# Substitutions in a minibinder against ribosomal protein bS6

The target is small ribosomal subunit protein bS6 from Clostridia.

Target sequence: MDRKYEMVYILNPTLSDEELAAVTERIKTNVENTSATIDNVDDWGRKRLAYEIDDQKEGNYTVMSFSADAEAPKEIERLMKITDGVMRFLIVRQPA

Starting binder sequence: MLLEAFAELSKYPKEELKEVAKEIIKEVYEAAKEDKEEAKKDLKFFFGTFFLRLLDGEKKPPFSPDYEDEEAKEAVKEIFKVIDEIF

All structures and outcomes described here are computed predictions, and none has been measured.

## E4D+A7R+S10A+F46L

In the binder's first helix, E4 forms a salt bridge with target R93, A7 grazes target residues 93–95, and S10 rests on target P95. F46, in helix 3, covers target L90 and V92.

The mutant ranks far lower than the starting design, which is retained. It cannot be placed reliably on the target, so contacts do not reveal which substitution is responsible.

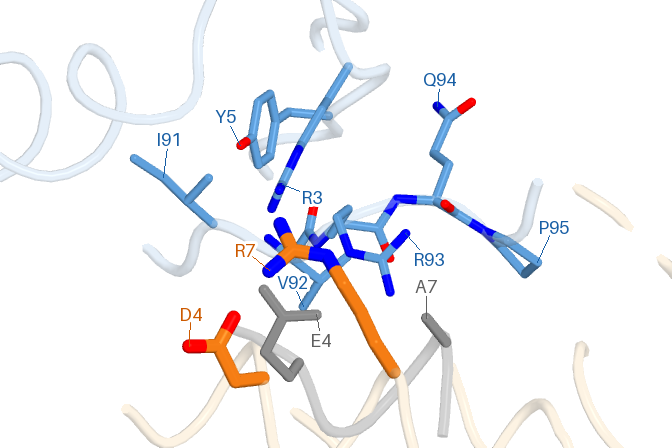
A7R and E4D laid onto the earlier pose near target R93, Q94 and P95, with old side chains gray, new ones orange and target residues blue. Each close-up shows one of several predicted models, with close polar atoms joined by dashes; only those that persist from model to model count as bonds in the text.

## F50Y

Binder F50, in helix 3, lies across the target's strands at E6, V8, L90 and V92. The predicted effect of tyrosine is positive, and this becomes the best design so far.

The ring keeps those neighbors and adds a hydrogen bond to target E6, while binder P65 picks up target A50. Tyrosine probably suits this spot because a hydrophobic patch meets a carboxylate here.

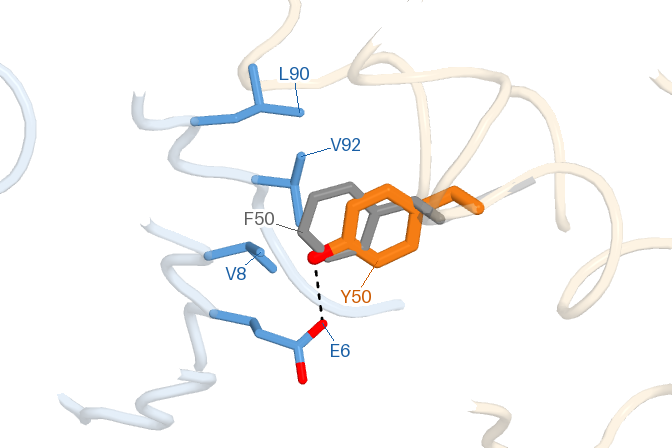
F50Y beside target E6, V8, L90 and V92.

## L2K+K41D+G48K+P61Y

Binder L2 touches target L90, K41 sits against the like-charged target R88 while pairing with target D54, and loop residue P61 meets target W44. Binder G48 has no regular partner.

Together these substitutions are expected to hurt badly, and they are dropped. The binder shifts: K2 leaves the surface, D41 makes a backbone hydrogen bond with target R88, K48 skims the target loop around Y51, and the new tyrosine stays on target W44. Binder E38 also loses its salt bridge to target R88. That loss and a looser helix 1 may outweigh the gains.

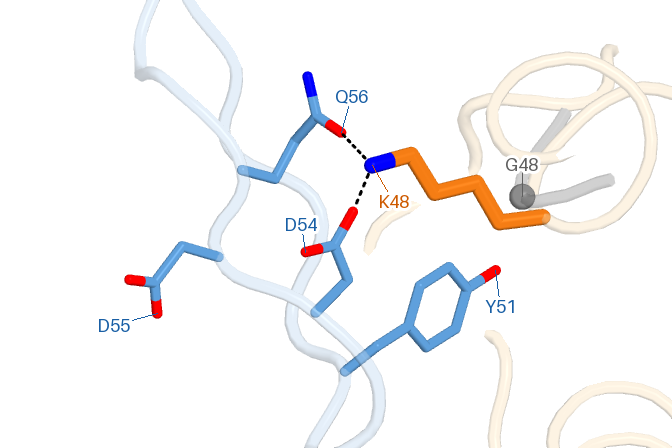
G48K near target Y51, D54, D55 and Q56.

## F6Y+A21S+T49I+F51L

Binder F6 lies against target V92 and P95, and T49 only just reaches target V8. The binder's A21 and F51 make no consistent contact.

This mutant ranks higher, so all four substitutions are carried forward. Y6 keeps the same partners, I49 settles onto target V8, and binder K44 gains a salt bridge to target D54. Replacing threonine's hydroxyl with hydrocarbon beside a valine is a plausible benefit, though its contribution is not isolated.

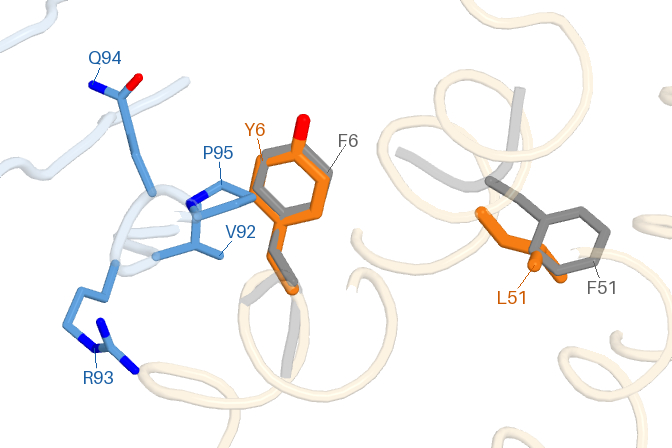
F6Y and F51L, with target V92, R93, Q94 and P95.

## D66E

D66 sits in the binder's loop without a lasting target partner. Lengthening it leaves the ranking about the same, and the substitution is not kept.

E66 is equally unengaged. The bridge from binder K44 to target D54 disappears, which suggests that this pair contributes little.

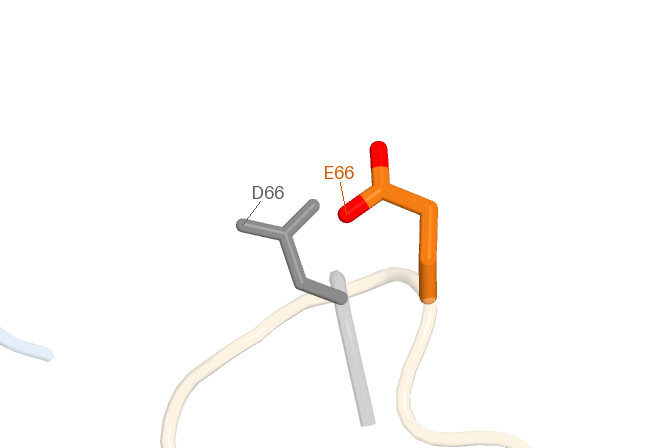
D66E, with no target residue close enough to draw.

## L55I

Binder L55 belongs to helix 3 and does not steadily engage the target. The predicted effect of isoleucine is neutral, and leucine stays. I55 finds no partner either, so the interface probably hardly senses the swap.

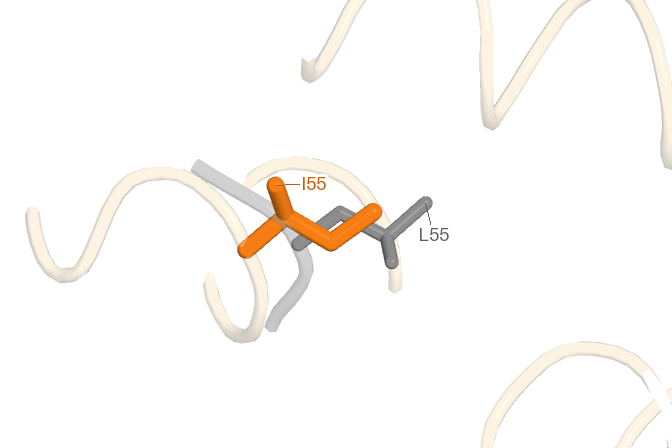
L55I, with no target residue within drawing range.

## K41Y+K44Y+F46W+K59T

Along binder helix 3, K41 adjoins target R88, K44 contacts target I53 and D54, and F46 covers target L90 and V92. Binder K59 brushes target Q94.

The combination ranks far below the best design so far and is discarded. Y44 reaches target Y51, but Y41 makes only glancing contacts and T59 none. W46 retains only target L90, from which binder L2 comes away. Tryptophan may be too bulky for this shared patch, although losing three lysines could also matter.

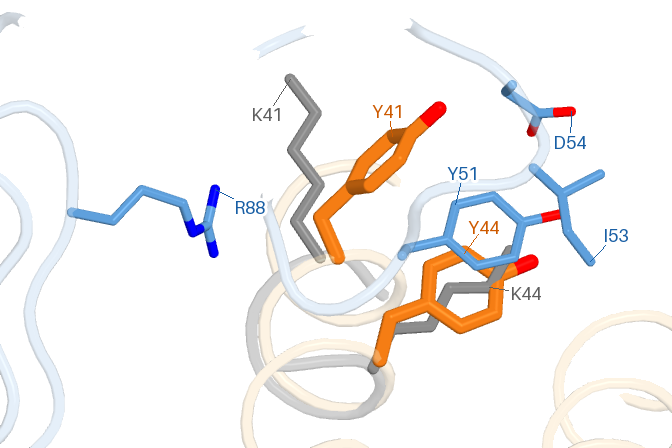
K41Y and K44Y near target Y51, I53, D54 and R88.

## E4H+E38D+F45S+F63L

Binder E4 and E38 pair with target R93 and R88, respectively. F45 spans target V8, I10 and R88 through L90, while F63 nestles among target W44, K47 through L49, and Y61.

The predicted effect is strongly negative, and nothing is kept. No dependable pose emerges. Serine removes a broadly engaged ring while both salt bridges are put at risk, and any of these changes could be costly.

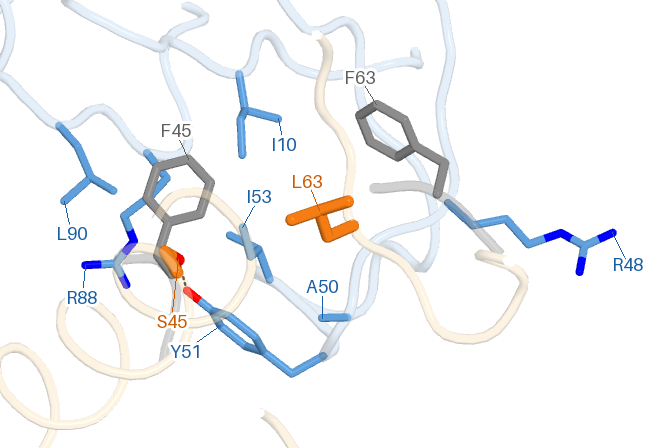
F45S and F63L with target I10, R48, Y51, R88 and L90.

## Y6L+I49M+Y50L+P61Y

Binder Y6 contacts target V92 and P95, I49 meets target V8, and P61 meets target W44. Y50 lies on target L90 and V92 and hydrogen bonds to target E6.

Ranking much lower, this mutant is set aside. Its placement is too uncertain to read contacts from, but leucine can supply neither tyrosine's flat face nor its hydroxyl, which may be part of the cost.

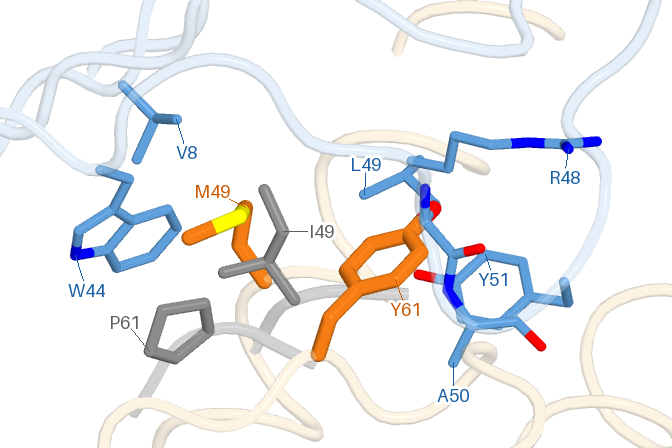
P61Y and I49M laid onto the earlier pose, near target V8, W44 and R48 through Y51.

## K41E+I49T+Y50F+V76I

Two substitutions here are reversions, at binder I49 on target V8 and at Y50, the hydrogen-bond partner of target E6. Binder K41 neighbors target R88, and V76 in helix 4 touches target Y51.

The set is expected to hurt and is not adopted. In a shifted pose, T49 still meets target V8, but F50 loses both the hydrogen bond and target L90. I76 disengages, and E41 scarcely reaches target R88 despite its complementary charge. The result fits a benefit from Y50 and perhaps I49, without separating them.

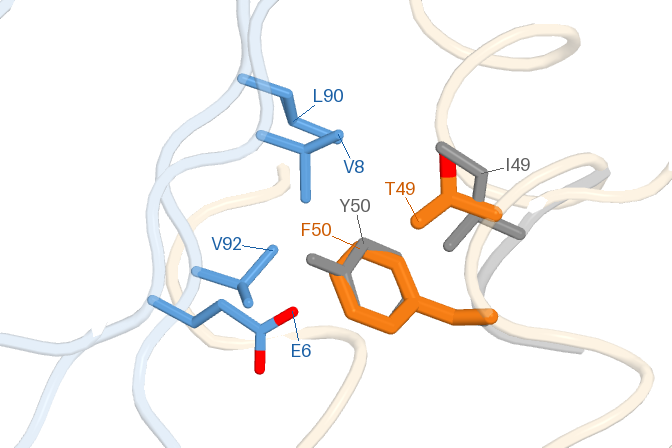
Y50F and I49T against target E6, V8, L90 and V92.

## K18V+P61E+F63Y+D66E

In the binder's loop, P61 touches target W44, and F63 sits among target W44, K47 through L49, and Y61. Neither binder D66 nor K18, in helix 2, has a stable partner.

Here the predicted effect is positive, making this the best design so far. The loop's contacts reorganize: E61 and P62 lie against target K47, while Y63 and E66 merely graze the target. Binder K60 now forms a salt bridge with target D42 and a backbone hydrogen bond with target K47. Removing a proline may free the loop to make these polar contacts, though no mutant tests that alone.

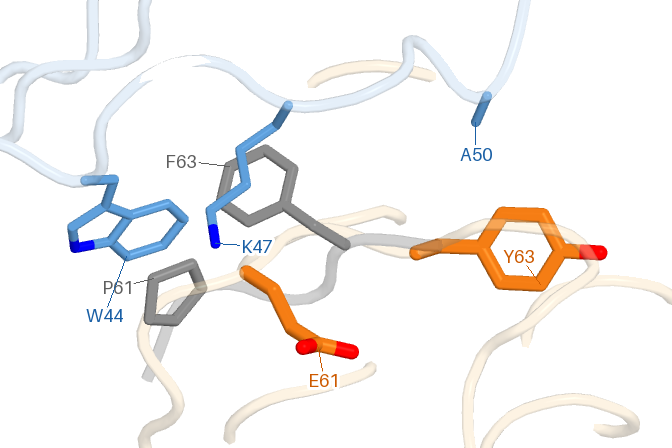
F63Y and P61E near target W44, K47 and A50, with the old binder laid onto the new pose.

## S10K+K60A+E61P+E66D

Binder S10 rests on target P95. In the loop, K60 engages target D42, W44 and K47, E61 leans on target K47, and E66 skims target R48.

This mutant ranks far lower and is abandoned. K10 and D66 keep their predecessors' contacts, but A60 hardly reaches target W44, P61 has no steady partner, and P62 leaves target K47. Losing the loop's attachment is the likeliest explanation.

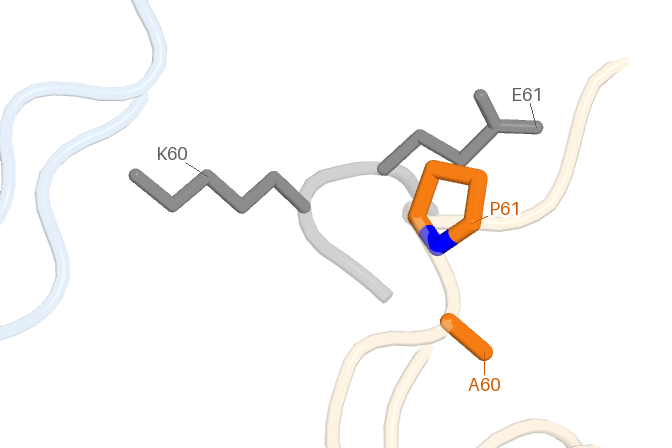
K60A and E61P, with the old binder laid onto the new pose and no target residue near enough to draw.

## Y50L+E61Y+Y63F+S64D

Binder Y50 covers target E6, V8, L90 and V92. In the loop, E61 meets target K47, Y63 brushes target A50, and S64 is unengaged.

These substitutions are expected to hurt considerably, so none is retained. The binder moves, and its loop gains contacts: Y61 hydrogen bonds to target E6, F63 returns to target W44, and D64 pairs backbones with target R48. However, L50 holds only target L90 and V92, F45 loses target V8, and K60 loses target D42 and W44. The new contacts apparently cannot replace those surrendered.

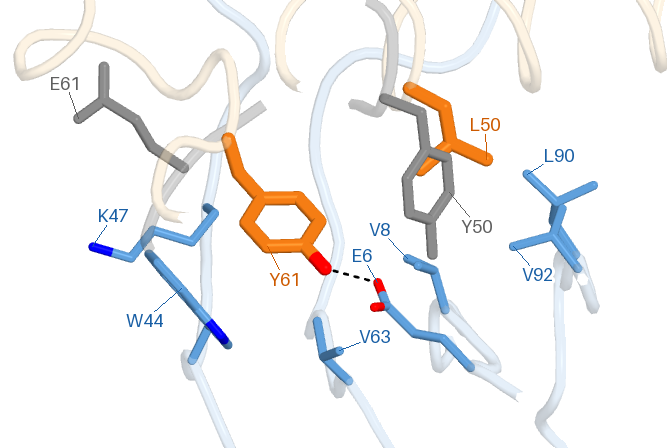
Y50L and E61Y with target E6, V8, W44, K47, L90 and V92.

## L3E+Y6G+L51F+E61Y

Binder L3 fits among target Y5, P73, I91 and V92, with a backbone hydrogen bond to target R93. Y6 covers target V92 and P95, E61 touches target K47, and L51 has no regular partner.

A large negative effect is predicted, and the mutant is rejected. E3 keeps the backbone bond but loses target I91 and V92, G6 makes little contact, and F51 stays unengaged. Binder Y61 takes up target W44, while K60 loses that residue and target D42. Stripping hydrophobic surface from helix 1 probably contributes, and glycine may also destabilize the helix.

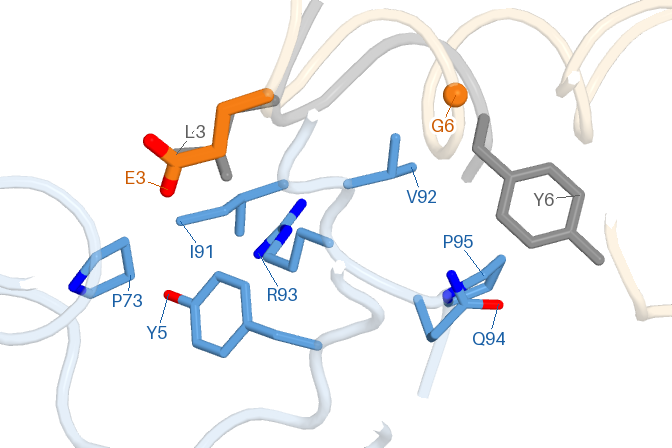
L3E and Y6G beside target Y5, P73 and I91 through P95.

## L2F+E4D+D42E+F46Y

Binder L2 and F46 share target L90, with F46 also reaching target V92. The binder's E4 and D42 form salt bridges with target R93 and R88, respectively.

Conservative as it looks, the mutant ranks much lower and is not kept. F2 and D4 preserve their main interactions, but E42 loses its salt bridge and Y46 loses target V92. The acid's length may matter at position 42, and a hydroxyl at 46 may be unwelcome on this nonpolar patch.

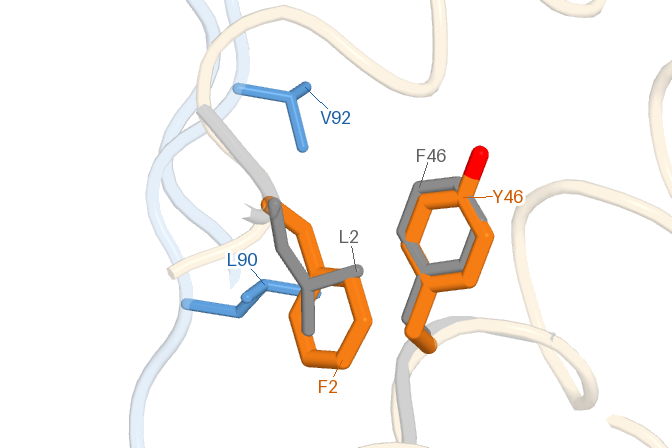
L2F and F46Y over target L90 and V92.

## L2M+E4S+F45W+F80Y

Binder L2 touches target L90, E4 pairs with target R93, and F45 spans target V8, I10 and R88 through L90. F80, in helix 4, grazes target A50.

The predicted effect is sharply negative, leaving the best design so far unchanged. M2 stays on target L90 and Y80 reaches target Y51, but S4 loses the salt bridge. W45 trades target V8 and F89 for I53 and Y61. The missing charge pair or a poorer fit of the larger ring could be responsible.

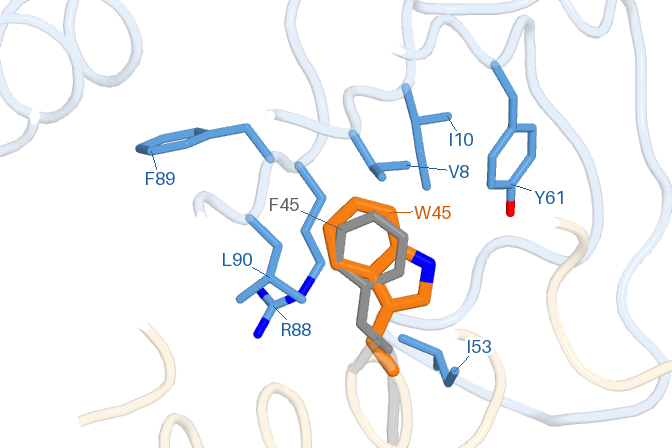
F45W among target V8, I10, I53, Y61 and R88 through L90.

## S10F+I49Q+K60I+P62Y

Binder S10 sits on target P95 and I49 on target V8. K60 holds target D42, W44 and K47, while P62 fits against target W44, K47 and Y61.

This combination is expected to hurt greatly and is dropped. Without a trustworthy pose the cause stays open, although isoleucine cannot reproduce the K60 salt bridge and glutamine makes a hydrophobic contact polar.

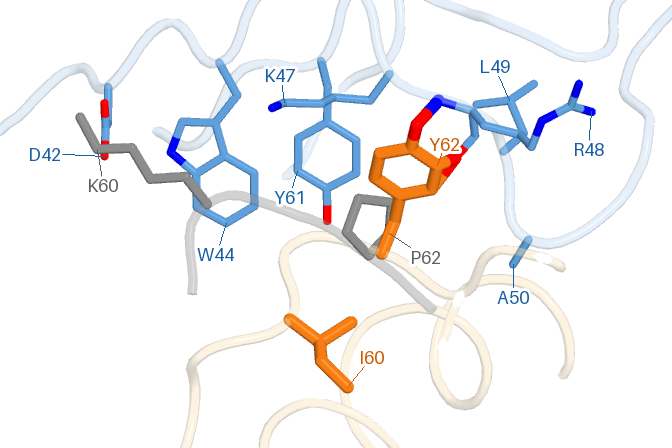
P62Y and K60I near target D42, W44, K47 and Y61.

## The final design: F6Y+K18V+A21S+T49I+F50Y+F51L+P61E+F63Y+D66E

The overall best design arises from the K18V+P61E+F63Y+D66E mutant and includes the substitutions accepted before it. It ranks far higher than the start, with a confidently predicted interface.

Final sequence: MLLEAYAELSKYPKEELVEVSKEIIKEVYEAAKEDKEEAKKDLKFFFGIYLLRLLDGEKKEPYSPEYEDEEAKEAVKEIFKVIDEIF

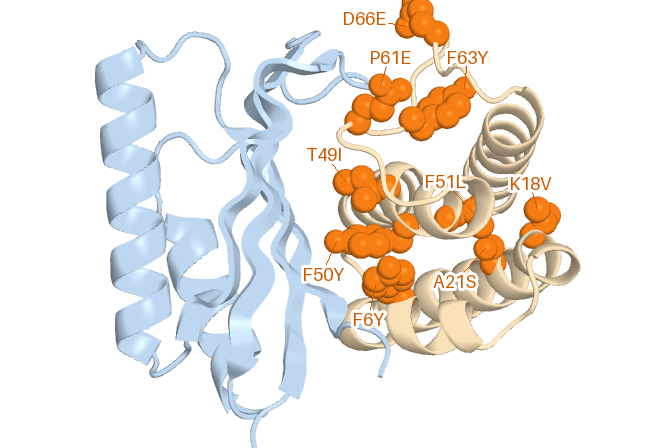
The final complex, with the target pale blue, the binder pale orange and side chains that differ from the start as orange spheres.

## What bS6 wants from a binder

The predictions favor hydrophobic cover over the target's strands at V8, I10, L90 and V92. Binder helix 3 supplies it with phenylalanines at 45 and 46, isoleucine at 49 and tyrosine at 50. F50Y is the only substitution shown to improve the prediction by itself, although its hydrogen bond to target E6 does not persist in the final model. Helix 1 extends the cover with leucines at 2 and 3 and an aromatic ring at 6, and L3 also bonds to the backbone of target R93.

Around that center, the favored designs place complementary charges: binder E4 against target R93, E38 and D42 against target R88, R53 against target E6, and K60 against target D42. The binder's loop sits on target W44 and K47, using lysine at 60, glutamate at 61 and proline at 62.

The predictions disfavor mutants that shrink or enlarge the rings at binder positions 45 and 46, put leucine at 50, make the helix 1 leucines charged, or give up the salt bridges at 4, 42 or 60. Those warnings all come from combined substitutions, so the cost of each remains an inference. Conservative changes away from the interface, as at binder 55 and 66, are expected to do little.